Designing an antibody Fv against a YmaF family protein

A tyrosine on one of the target's strands, with a broad ring to lean against and a hydroxyl for hydrogen bonding, is the landmark of this site. The target is a YmaF family protein from Eubacteriales, and the binder is an antibody Fv. Every structure and binding verdict here comes from computation, not experiment.

Target sequence: MPKHSHSYSGATTYNQGHIHHYGGITSKAQSGVPHNHGMRGITTFNDGHEHNYVTETSPAIDLPDGRHYHSFRTRVEFEDGHIHYMSGYTSAD

Starting Fv: VH: QVKLVESGGGVVQPGRSLRLSCEASGFTLSQYNMHWVRQAPGKGLEWVAVILANLDADYYADSVKGRFTISRDNSKNTVFMQMDSLRAEDTAVYYCHRPPYFVNTAADYWGQGTLVTVSS VL: DIQMTQSPSTLSASVGDRVTITCRASQFIGSELAWYQQKPGKAPKLLIYKASTLESGVPSRFSGSGSETHFTLTISSLQPDDVATYYCQEEKRITQTFGQGTKVEIK

Predicted starting complex, target first:
Amino acid sequence: MPKHSHSYSGATTYNQGHIHHYGGITSKAQSGVPHNHGMRGITTFNDGHEHNYVTETSPAIDLPDGRHYHSFRTRVEFEDGHIHYMSGYTSAD
Amino acid sequence: QVKLVESGGGVVQPGRSLRLSCEASGFTLSQYNMHWVRQAPGKGLEWVAVILANLDADYYADSVKGRFTISRDNSKNTVFMQMDSLRAEDTAVYYCHRPPYFVNTAADYWGQGTLVTVSS
Amino acid sequence: DIQMTQSPSTLSASVGDRVTITCRASQFIGSELAWYQQKPGKAPKLLIYKASTLESGVPSRFSGSGSETHFTLTISSLQPDDVATYYCQEEKRITQTFGQGTKVEIK
Repeated sequence: MPKHSHSYSGATTYNQGHIHHYGGITSKAQSGVPHNHGMRGITTFNDGHEHNYVTETSPAIDLPDGRHYHSFRTRVEFEDGHIHYMSGYTSAD
Repeated sequence: QVKLVESGGGVVQPGRSLRLSCEASGFTLSQYNMHWVRQAPGKGLEWVAVILANLDADYYADSVKGRFTISRDNSKNTVFMQMDSLRAEDTAVYYCHRPPYFVNTAADYWGQGTLVTVSS
Repeated sequence: DIQMTQSPSTLSASVGDRVTITCRASQFIGSELAWYQQKPGKAPKLLIYKASTLESGVPSRFSGSGSETHFTLTISSLQPDDVATYYCQEEKRITQTFGQGTKVEIK
């Protein structure tokens, strides 16, 4: 079974007068079996800083057409005296 | 505080149409998958439709596919369900539902329901 | 599609009794199962998700167990406030297949 990944993007929660944007491609995982994906990256630069994040998605959520997607929610790493949250869904594969 | 309020139910004849609304407050509706679930009088719960937050997709139960259309208007923080070609078996209370997510501990939210009665 | 079958359809018991409701899925769903309580005239209320995790604010007399295709909701000591209909619902697919329901009554 080939491995696969998903794309994701979004905006963090508002904190300290601003937001950041994020986006990327998840780590690869084995197709056709129960799985999660790794997500890591750096938000966009805003208000003079950026935040790192590293997290894991939910298990696969199945769609009627045979594709699946994942949800995620995490706190970005503390930077510049604060944090933000990011949450959402990946693309379907 | 999260709140869902349905409206648009009523009594109609078979073959006619109705449009249901579900207005959300306390959260940004477009960030969540939103569902309609119905319950015929004296019967169990039946899933009807979902509109996905990030995937530009919607899905329907076979019993309503081709007749019902779920949509949303982000400026009004509202989900709609257009119900065309209504049948007697569509008679039910219709609930708007935001289920919990596995990695989010967000609570489960339902509206109060809106009654649709299809009879001649 | 996944079919969810509950048993029994109705259950009558005395206050203080231990009651058990079962739910079977037509195919593997892992632990992706929720239990709902619904009282007459009210929207359903989530009790348990991921088969065994108790939702916030739900009394500890409720518990869930099981995995794969066989699941159980247990009320350790039935109270008058527990008179309701209970539904299982699979969480494996975006479509929300519900069981047919189990009506719980007090003798």

The prefixes H: and L: mark the binder's heavy and light chains, and residues without a prefix belong to the target. Numbering runs sequentially along each chain and follows no antibody scheme.

In the starting model, that tyrosine, Tyr89, is surrounded by H:Asn33, H:Ala53, H:Asn54 and H:Tyr101. Nearby, CDR-L3 lies along the target strand carrying Ile61, Asp62 and Leu63, where L:Lys92 and L:Ile94 form main-chain hydrogen bonds with Asp62. Each mutant is made from, and compared with, the parent sequence, meaning the best design up to that point.

1. L:I94F ranks lower than the parent sequence. The CDR-L3 isoleucine rests against Ile61, Leu63 and Tyr69 while its backbone pairs with that of Asp62. With phenylalanine, the complex cannot be modelled reliably. A rigid ring may be too bulky for a spot where the two backbones run so close, and the isoleucine stays.

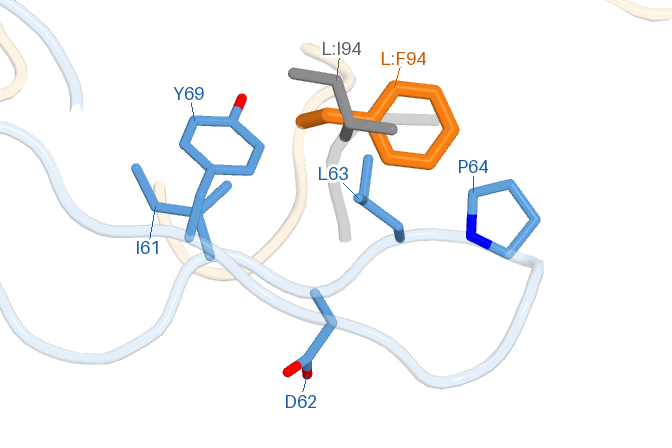
L:I94F is shown with the old side chain in gray, the new one in orange, and target residues Ile61, Asp62, Leu63, Pro64 and Tyr69 in blue. Only one of the repeated predictions is pictured each time, with dashes for its possible hydrogen bonds; the description keeps to bonds found in a majority of the models.

2. H:Y32L leaves the ranking about where it was. Tyrosine and leucine alike only graze Tyr89 from this CDR-H1 position, which suggests that the ring contributes little. Elsewhere L:Phe28 comes to rest on Pro34, without evident benefit, and the replacement is not kept.

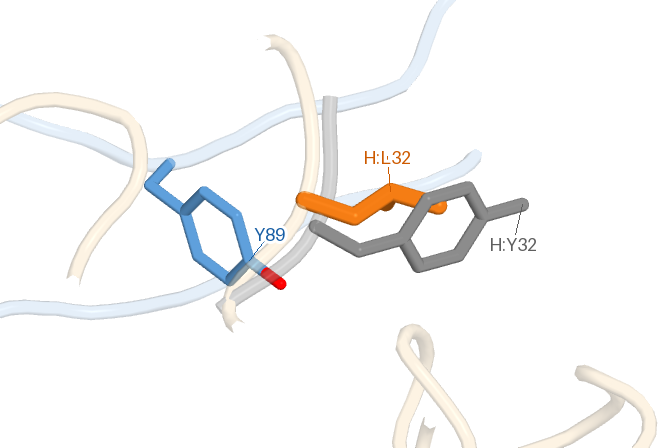
H:Y32L is shown beside target Tyr89.

3. H:N33K is expected to be a weaker binder. The CDR-H1 asparagine links the site's tyrosines, hydrogen bonding to Tyr69 and lying against Tyr89. The mutant has no trustworthy placement on the target. A long, charged lysine probably fits poorly where a short, neutral amide sits, so asparagine remains.

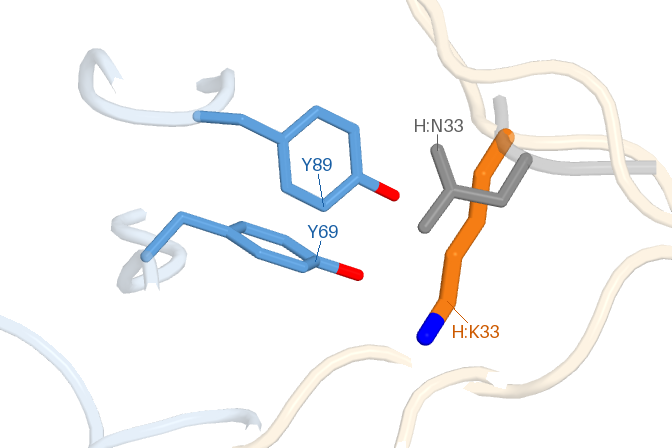
H:N33K appears with target Tyr69 and Tyr89.

4. H:N54F ranks higher and becomes the parent sequence. The CDR-H2 asparagine touches Tyr89 and hydrogen bonds to its backbone. Phenylalanine gives up that bond but lies against Tyr69, Tyr89 and Ser91, while neighbouring H:Leu55 loses contact with Ser91 and Ala92. Covering both tyrosines with an aromatic ring appears to be worth more than what is surrendered.

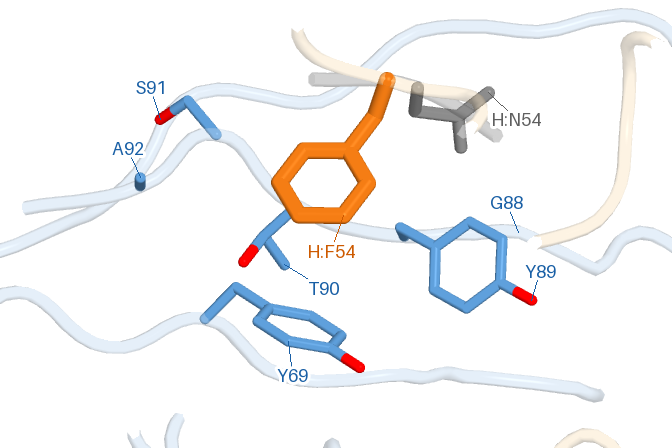
H:N54F is drawn among target residues including Tyr69, Tyr89 and Ser91.

5. H:V103P + L:R93W is expected to be a stronger binder, and both replacements carry forward. In CDR-H3, a valine resting on Arg73 gives way to a proline that lightly brushes Glu56 to Ser58 and Ser71 to Arg73. In CDR-L3, an arginine that hardly reaches Ile61 and Asp62 becomes a tryptophan lying against Asp62 and Leu63. Proline may stiffen its loop and tryptophan may bury more surface, but this mutant cannot separate their effects.

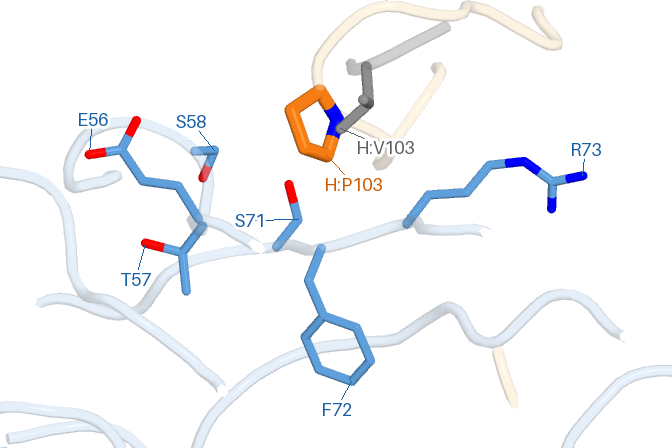
H:V103P is shown with the target stretches Glu56 to Ser58 and Ser71 to Arg73.

6. H:Q31R + L:K50V ranks about level with the parent sequence. H:Gln31 skims Tyr89, whereas arginine reaches from CDR-H1 to hydrogen bond with the backbone of Ser87. Meanwhile H:Tyr59 loses a hydrogen bond to Asp65, so gain and loss may cancel. Neither lysine nor valine at the CDR-L2 position engages the target consistently. Both replacements are dropped.

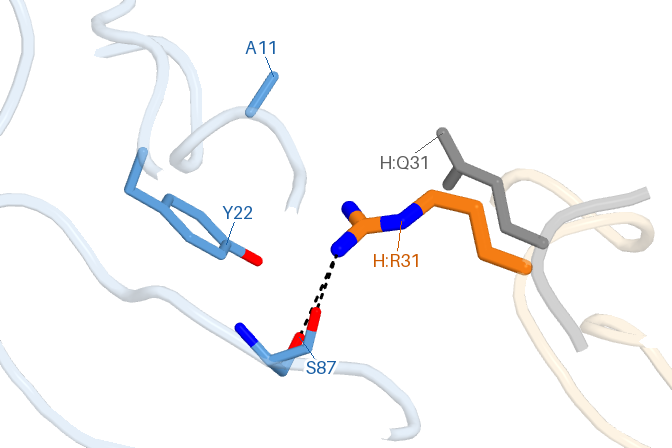
H:Q31R appears with target Ala11, Tyr22 and Ser87.

7. With L:I94V, the design ranks higher, and valine joins the parent sequence. Like isoleucine, it pairs with the Asp62 backbone and touches Leu63 and Tyr69, so the local contacts do not explain the gain. Farther away, H:Phe102 picks up contact with Thr57 and a main-chain hydrogen bond with Arg73. Given the lower rank of phenylalanine in mutant 1, a compact side chain here may let the whole Fv settle more comfortably.

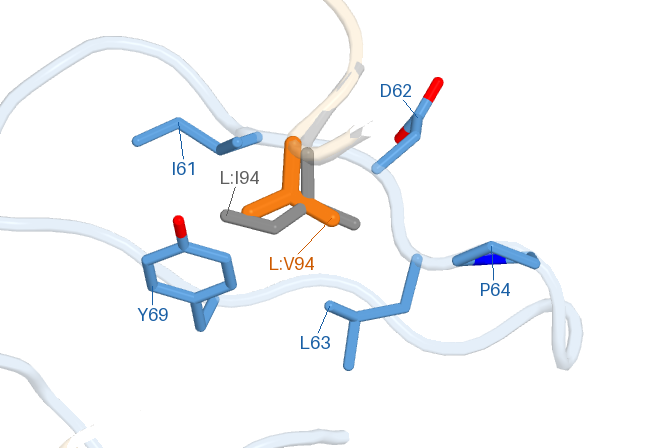
L:I94V is drawn with target Ile61 to Pro64 and Tyr69.

8. H:Y101D + H:N104G is expected to be a stronger binder, and the pair is kept. H:Tyr101 lies across Ser87, Gly88 and Tyr89. The smaller aspartate still touches Tyr89, now hydrogen bonds to it, and bonds to Ser71 through its own backbone. Next door, H:Phe102 moves from Thr57, Ser58 and Pro59 onto Ser71, Arg73 and Ser87. Neither H:Asn104 nor H:Gly104 holds a lasting contact, though glycine's flexibility could help CDR-H3 rearrange. The credit belongs to the two replacements jointly.

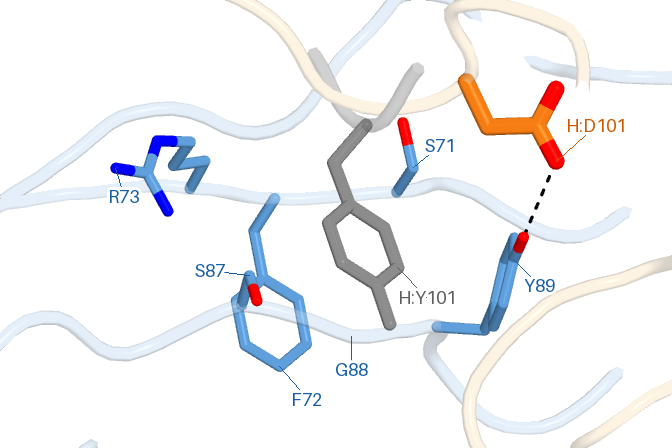
H:Y101D is shown with target Ser71 to Arg73 and Ser87 to Tyr89.

9. The reversal L:W93R makes no appreciable difference to the ranking. Tryptophan's packing against Asp62 and Leu63 is exchanged for arginine's glancing contact with Ile61, Asp62 and Pro64. That packing therefore seems dispensable, which points to H:Pro103 as the likelier source of the gain in mutant 5, although the background has since changed. The parent sequence retains tryptophan.

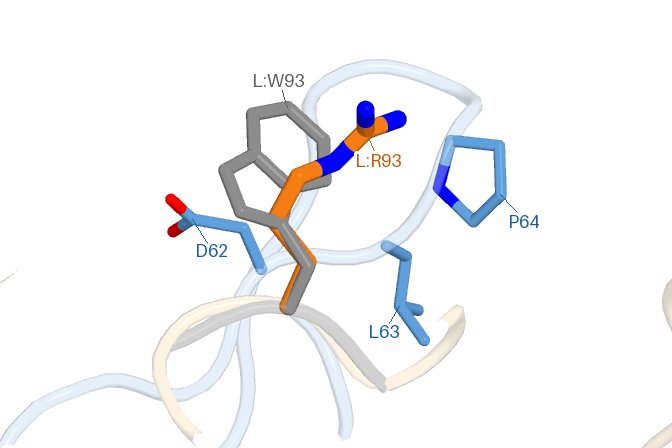
L:W93R appears beside target Asp62, Leu63 and Pro64.

10. L:K92V is expected to be a far weaker binder. The CDR-L3 lysine forms a salt bridge with Asp62, pairs with its backbone, and hydrogen bonds to the backbone of Ala60. No dependable bound arrangement emerges for the mutant. Valine has neither the charge nor the reach for the salt bridge, whose loss plausibly loosens the loop's hold on this strand. Lysine stays.

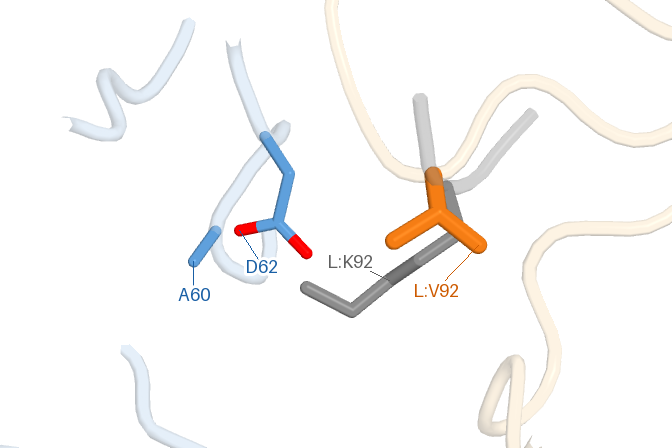
L:K92V is laid onto the earlier design's pose, with target Ala60 and Asp62.

11. H:N33H + H:L55I ranks far lower and is discarded. Histidine preserves the hydrogen bond to Tyr69 and touches both tyrosines, but the bond from the H:Asn33 backbone to Tyr89 disappears. H:Ile55, like the leucine before it, only skirts Arg67 and Ala92, and H:Leu52 gains contact with Leu63. Since lysine also fares poorly in place of H:Asn33, histidine is the likelier cause, though it is not tested alone.

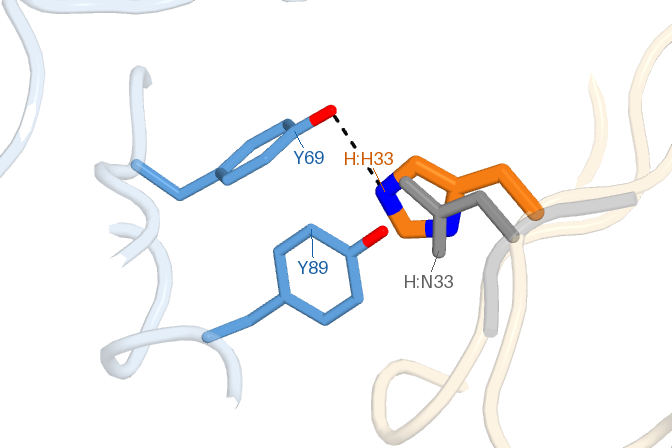
H:N33H is drawn with target Tyr69 and Tyr89.

12. H:L52K is expected to be a much weaker binder and is not adopted. This CDR-H2 leucine makes only faint contact with Leu63, yet the lysine mutant cannot be placed on the target with confidence. So slight a contact does not account for the drop. Lysine may bring a charge into hydrophobic surroundings, or disturb the loop that presents H:Phe54.

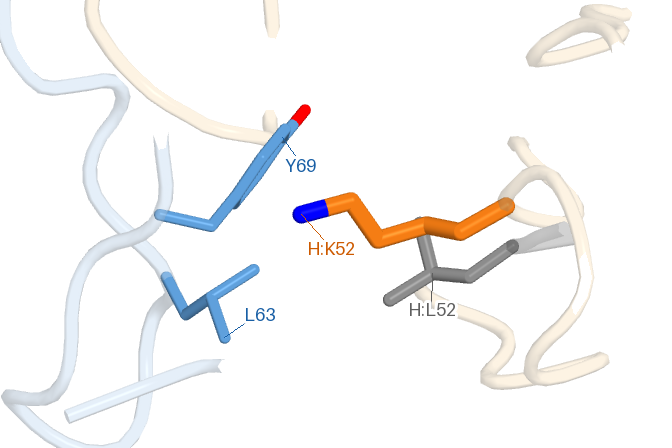
H:L52K is superimposed on the earlier design's pose, with target Leu63 and Tyr69.

13. With H:D101T, the design ranks much lower. Threonine touches Ser71 and Tyr89 and hydrogen bonds to Ser87 and the Phe72 backbone, but lacks aspartate's bonds to Ser71 and Tyr89. H:Phe102 leaves Ser71, Arg73 and Ser87 and pairs with the Ser58 backbone, while H:Tyr32 engages Ser87. These new contacts do not compensate, suggesting that aspartate both holds Tyr89 and helps position the neighbouring ring. It remains in the parent sequence.

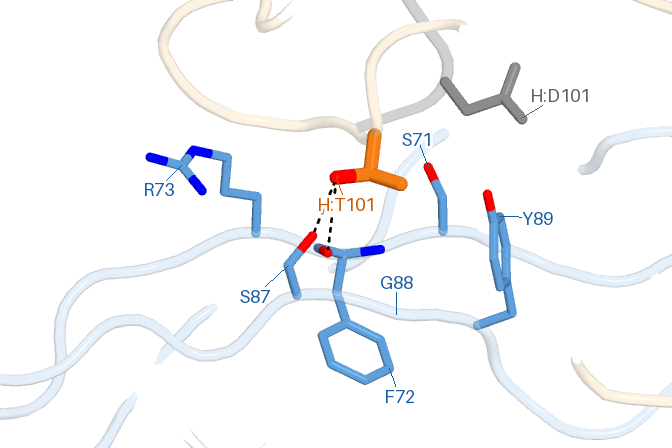
H:D101T is shown among target residues including Ser71, Phe72, Ser87 and Tyr89.

14. H:F54G ranks lower, so phenylalanine stays. Its ring covers Tyr69 and Tyr89, whereas glycine has no persistent contact with the target and may also slacken the loop. Together with mutant 4, this supports the idea that the ring's packing is useful.

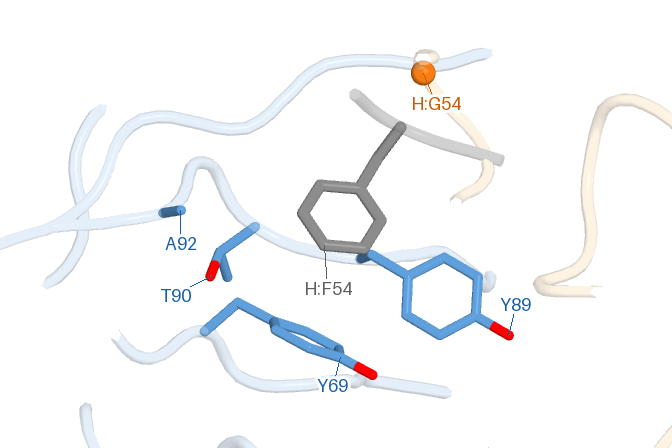
H:F54G appears with target Tyr69, Tyr89, Thr90 and Ala92.

15. H:A53F + L:F28M is expected to be a far weaker binder, and neither replacement is kept. H:Phe53 touches Tyr89 as alanine does, but the H:Asn33 backbone loses its bond to that tyrosine. In CDR-L1, methionine fails to maintain phenylalanine's contact with Pro34, and L:Glu32 parts from Pro59. Crowding around Tyr89 is a reasonable guess, although either replacement could contribute.

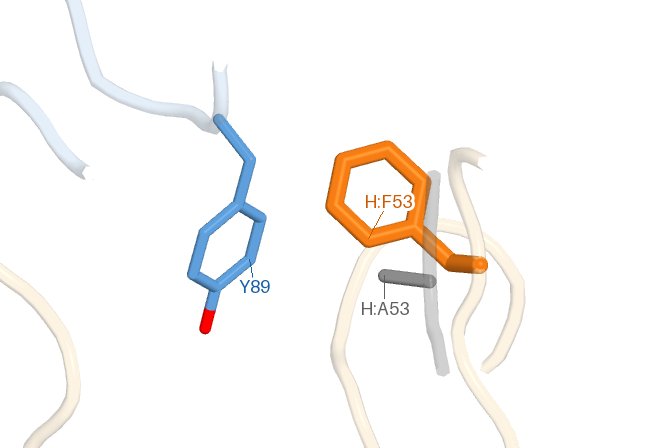
H:A53F is drawn beside target Tyr89.

16. H:F54N + H:P103I ranks far lower than the parent sequence and is set aside. The restored asparagine touches both tyrosines and hydrogen bonds to the Thr90 backbone, and H:Leu55 regains Ala92. Proline's contacts with Ser58, Ser71 and Phe72 give way to isoleucine's with Phe72 and Arg73, while H:Phe102 lifts off Ser71, Ser87 and Gly88. Mutant 4 suggests that losing H:Phe54 explains part of the drop, and a reshaped CDR-H3 may add to it.

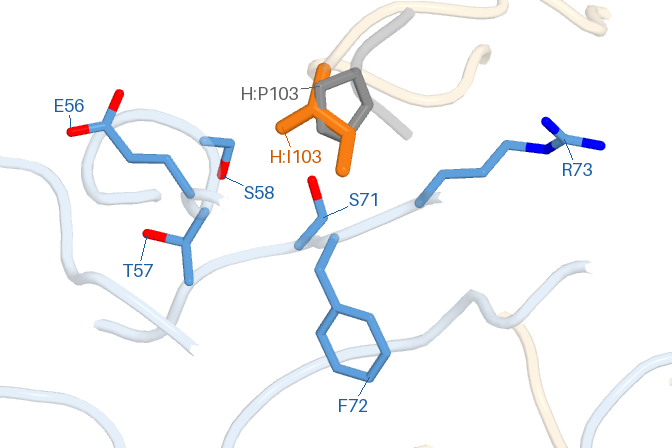
H:P103I is shown with target Glu56 to Ser58 and Ser71 to Arg73.

17. L:F28V is expected to bind about as well as the parent sequence, which stays unchanged. Valine gives up phenylalanine's contact with Pro34 at no apparent cost. Mutant 15 loses the same contact, so H:A53F becomes the more probable cause of that large drop.

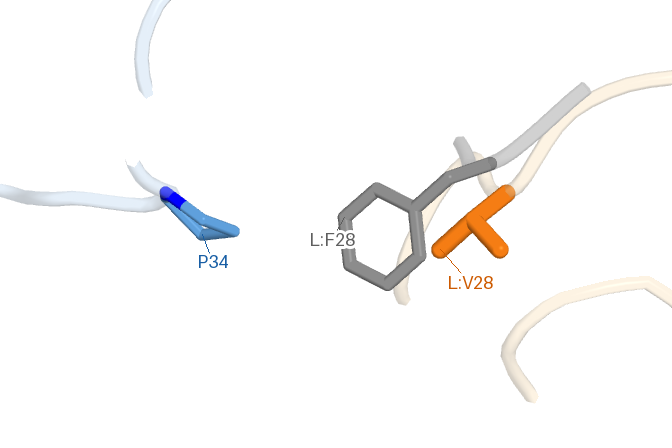
L:F28V appears with target Pro34.

The best design overall is mutant 8, which carries H:N54F + H:Y101D + H:V103P + H:N104G + L:R93W + L:I94V. It ranks far higher than the starting Fv, and its interface is predicted with confidence.

Final Fv: VH: QVKLVESGGGVVQPGRSLRLSCEASGFTLSQYNMHWVRQAPGKGLEWVAVILAFLDADYYADSVKGRFTISRDNSKNTVFMQMDSLRAEDTAVYYCHRPPDFPGTAADYWGQGTLVTVSS VL: DIQMTQSPSTLSASVGDRVTITCRASQFIGSELAWYQQKPGKAPKLLIYKASTLESGVPSRFSGSGSETHFTLTISSLQPDDVATYYCQEEKWVTQTFGQGTKVEIK

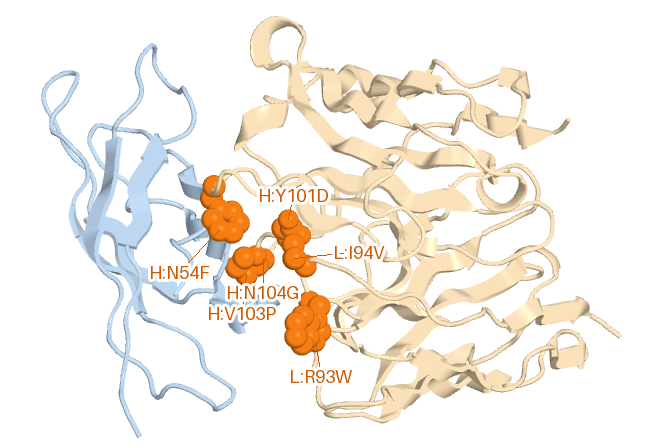
The whole final complex is shown with the target in pale blue, the binder in pale orange, and side chains that differ from the start as orange spheres.

Around Tyr69 and Tyr89, the predictions favor an aromatic ring at H:Phe54, short hydrogen-bonding side chains at H:Asn33 and H:Asp101, and probably a small residue at H:Ala53. They also favor a CDR-H3 that lays H:Phe102 across Ser71, Arg73 and Ser87 to Tyr89. H:Pro103 and H:Gly104 accompany that arrangement, though neither is tested alone. Along the Asp62 strand, the preferred binder keeps its backbone pairing, with a long, positive side chain at L:Lys92 and a compact hydrophobic one at L:Val94 facing Leu63 and Tyr69.

H:Gln31, H:Tyr32, L:Phe28, L:Lys50 and L:Trp93 each tolerate at least one alternative. The predictions argue against extra bulk at L:Val94, H:Asn33 and probably H:Ala53, against lysine in place of H:Leu52, and against giving up the H:Phe54 ring, the H:Asp101 hydrogen bond to Tyr89 or the salt bridge to Asp62.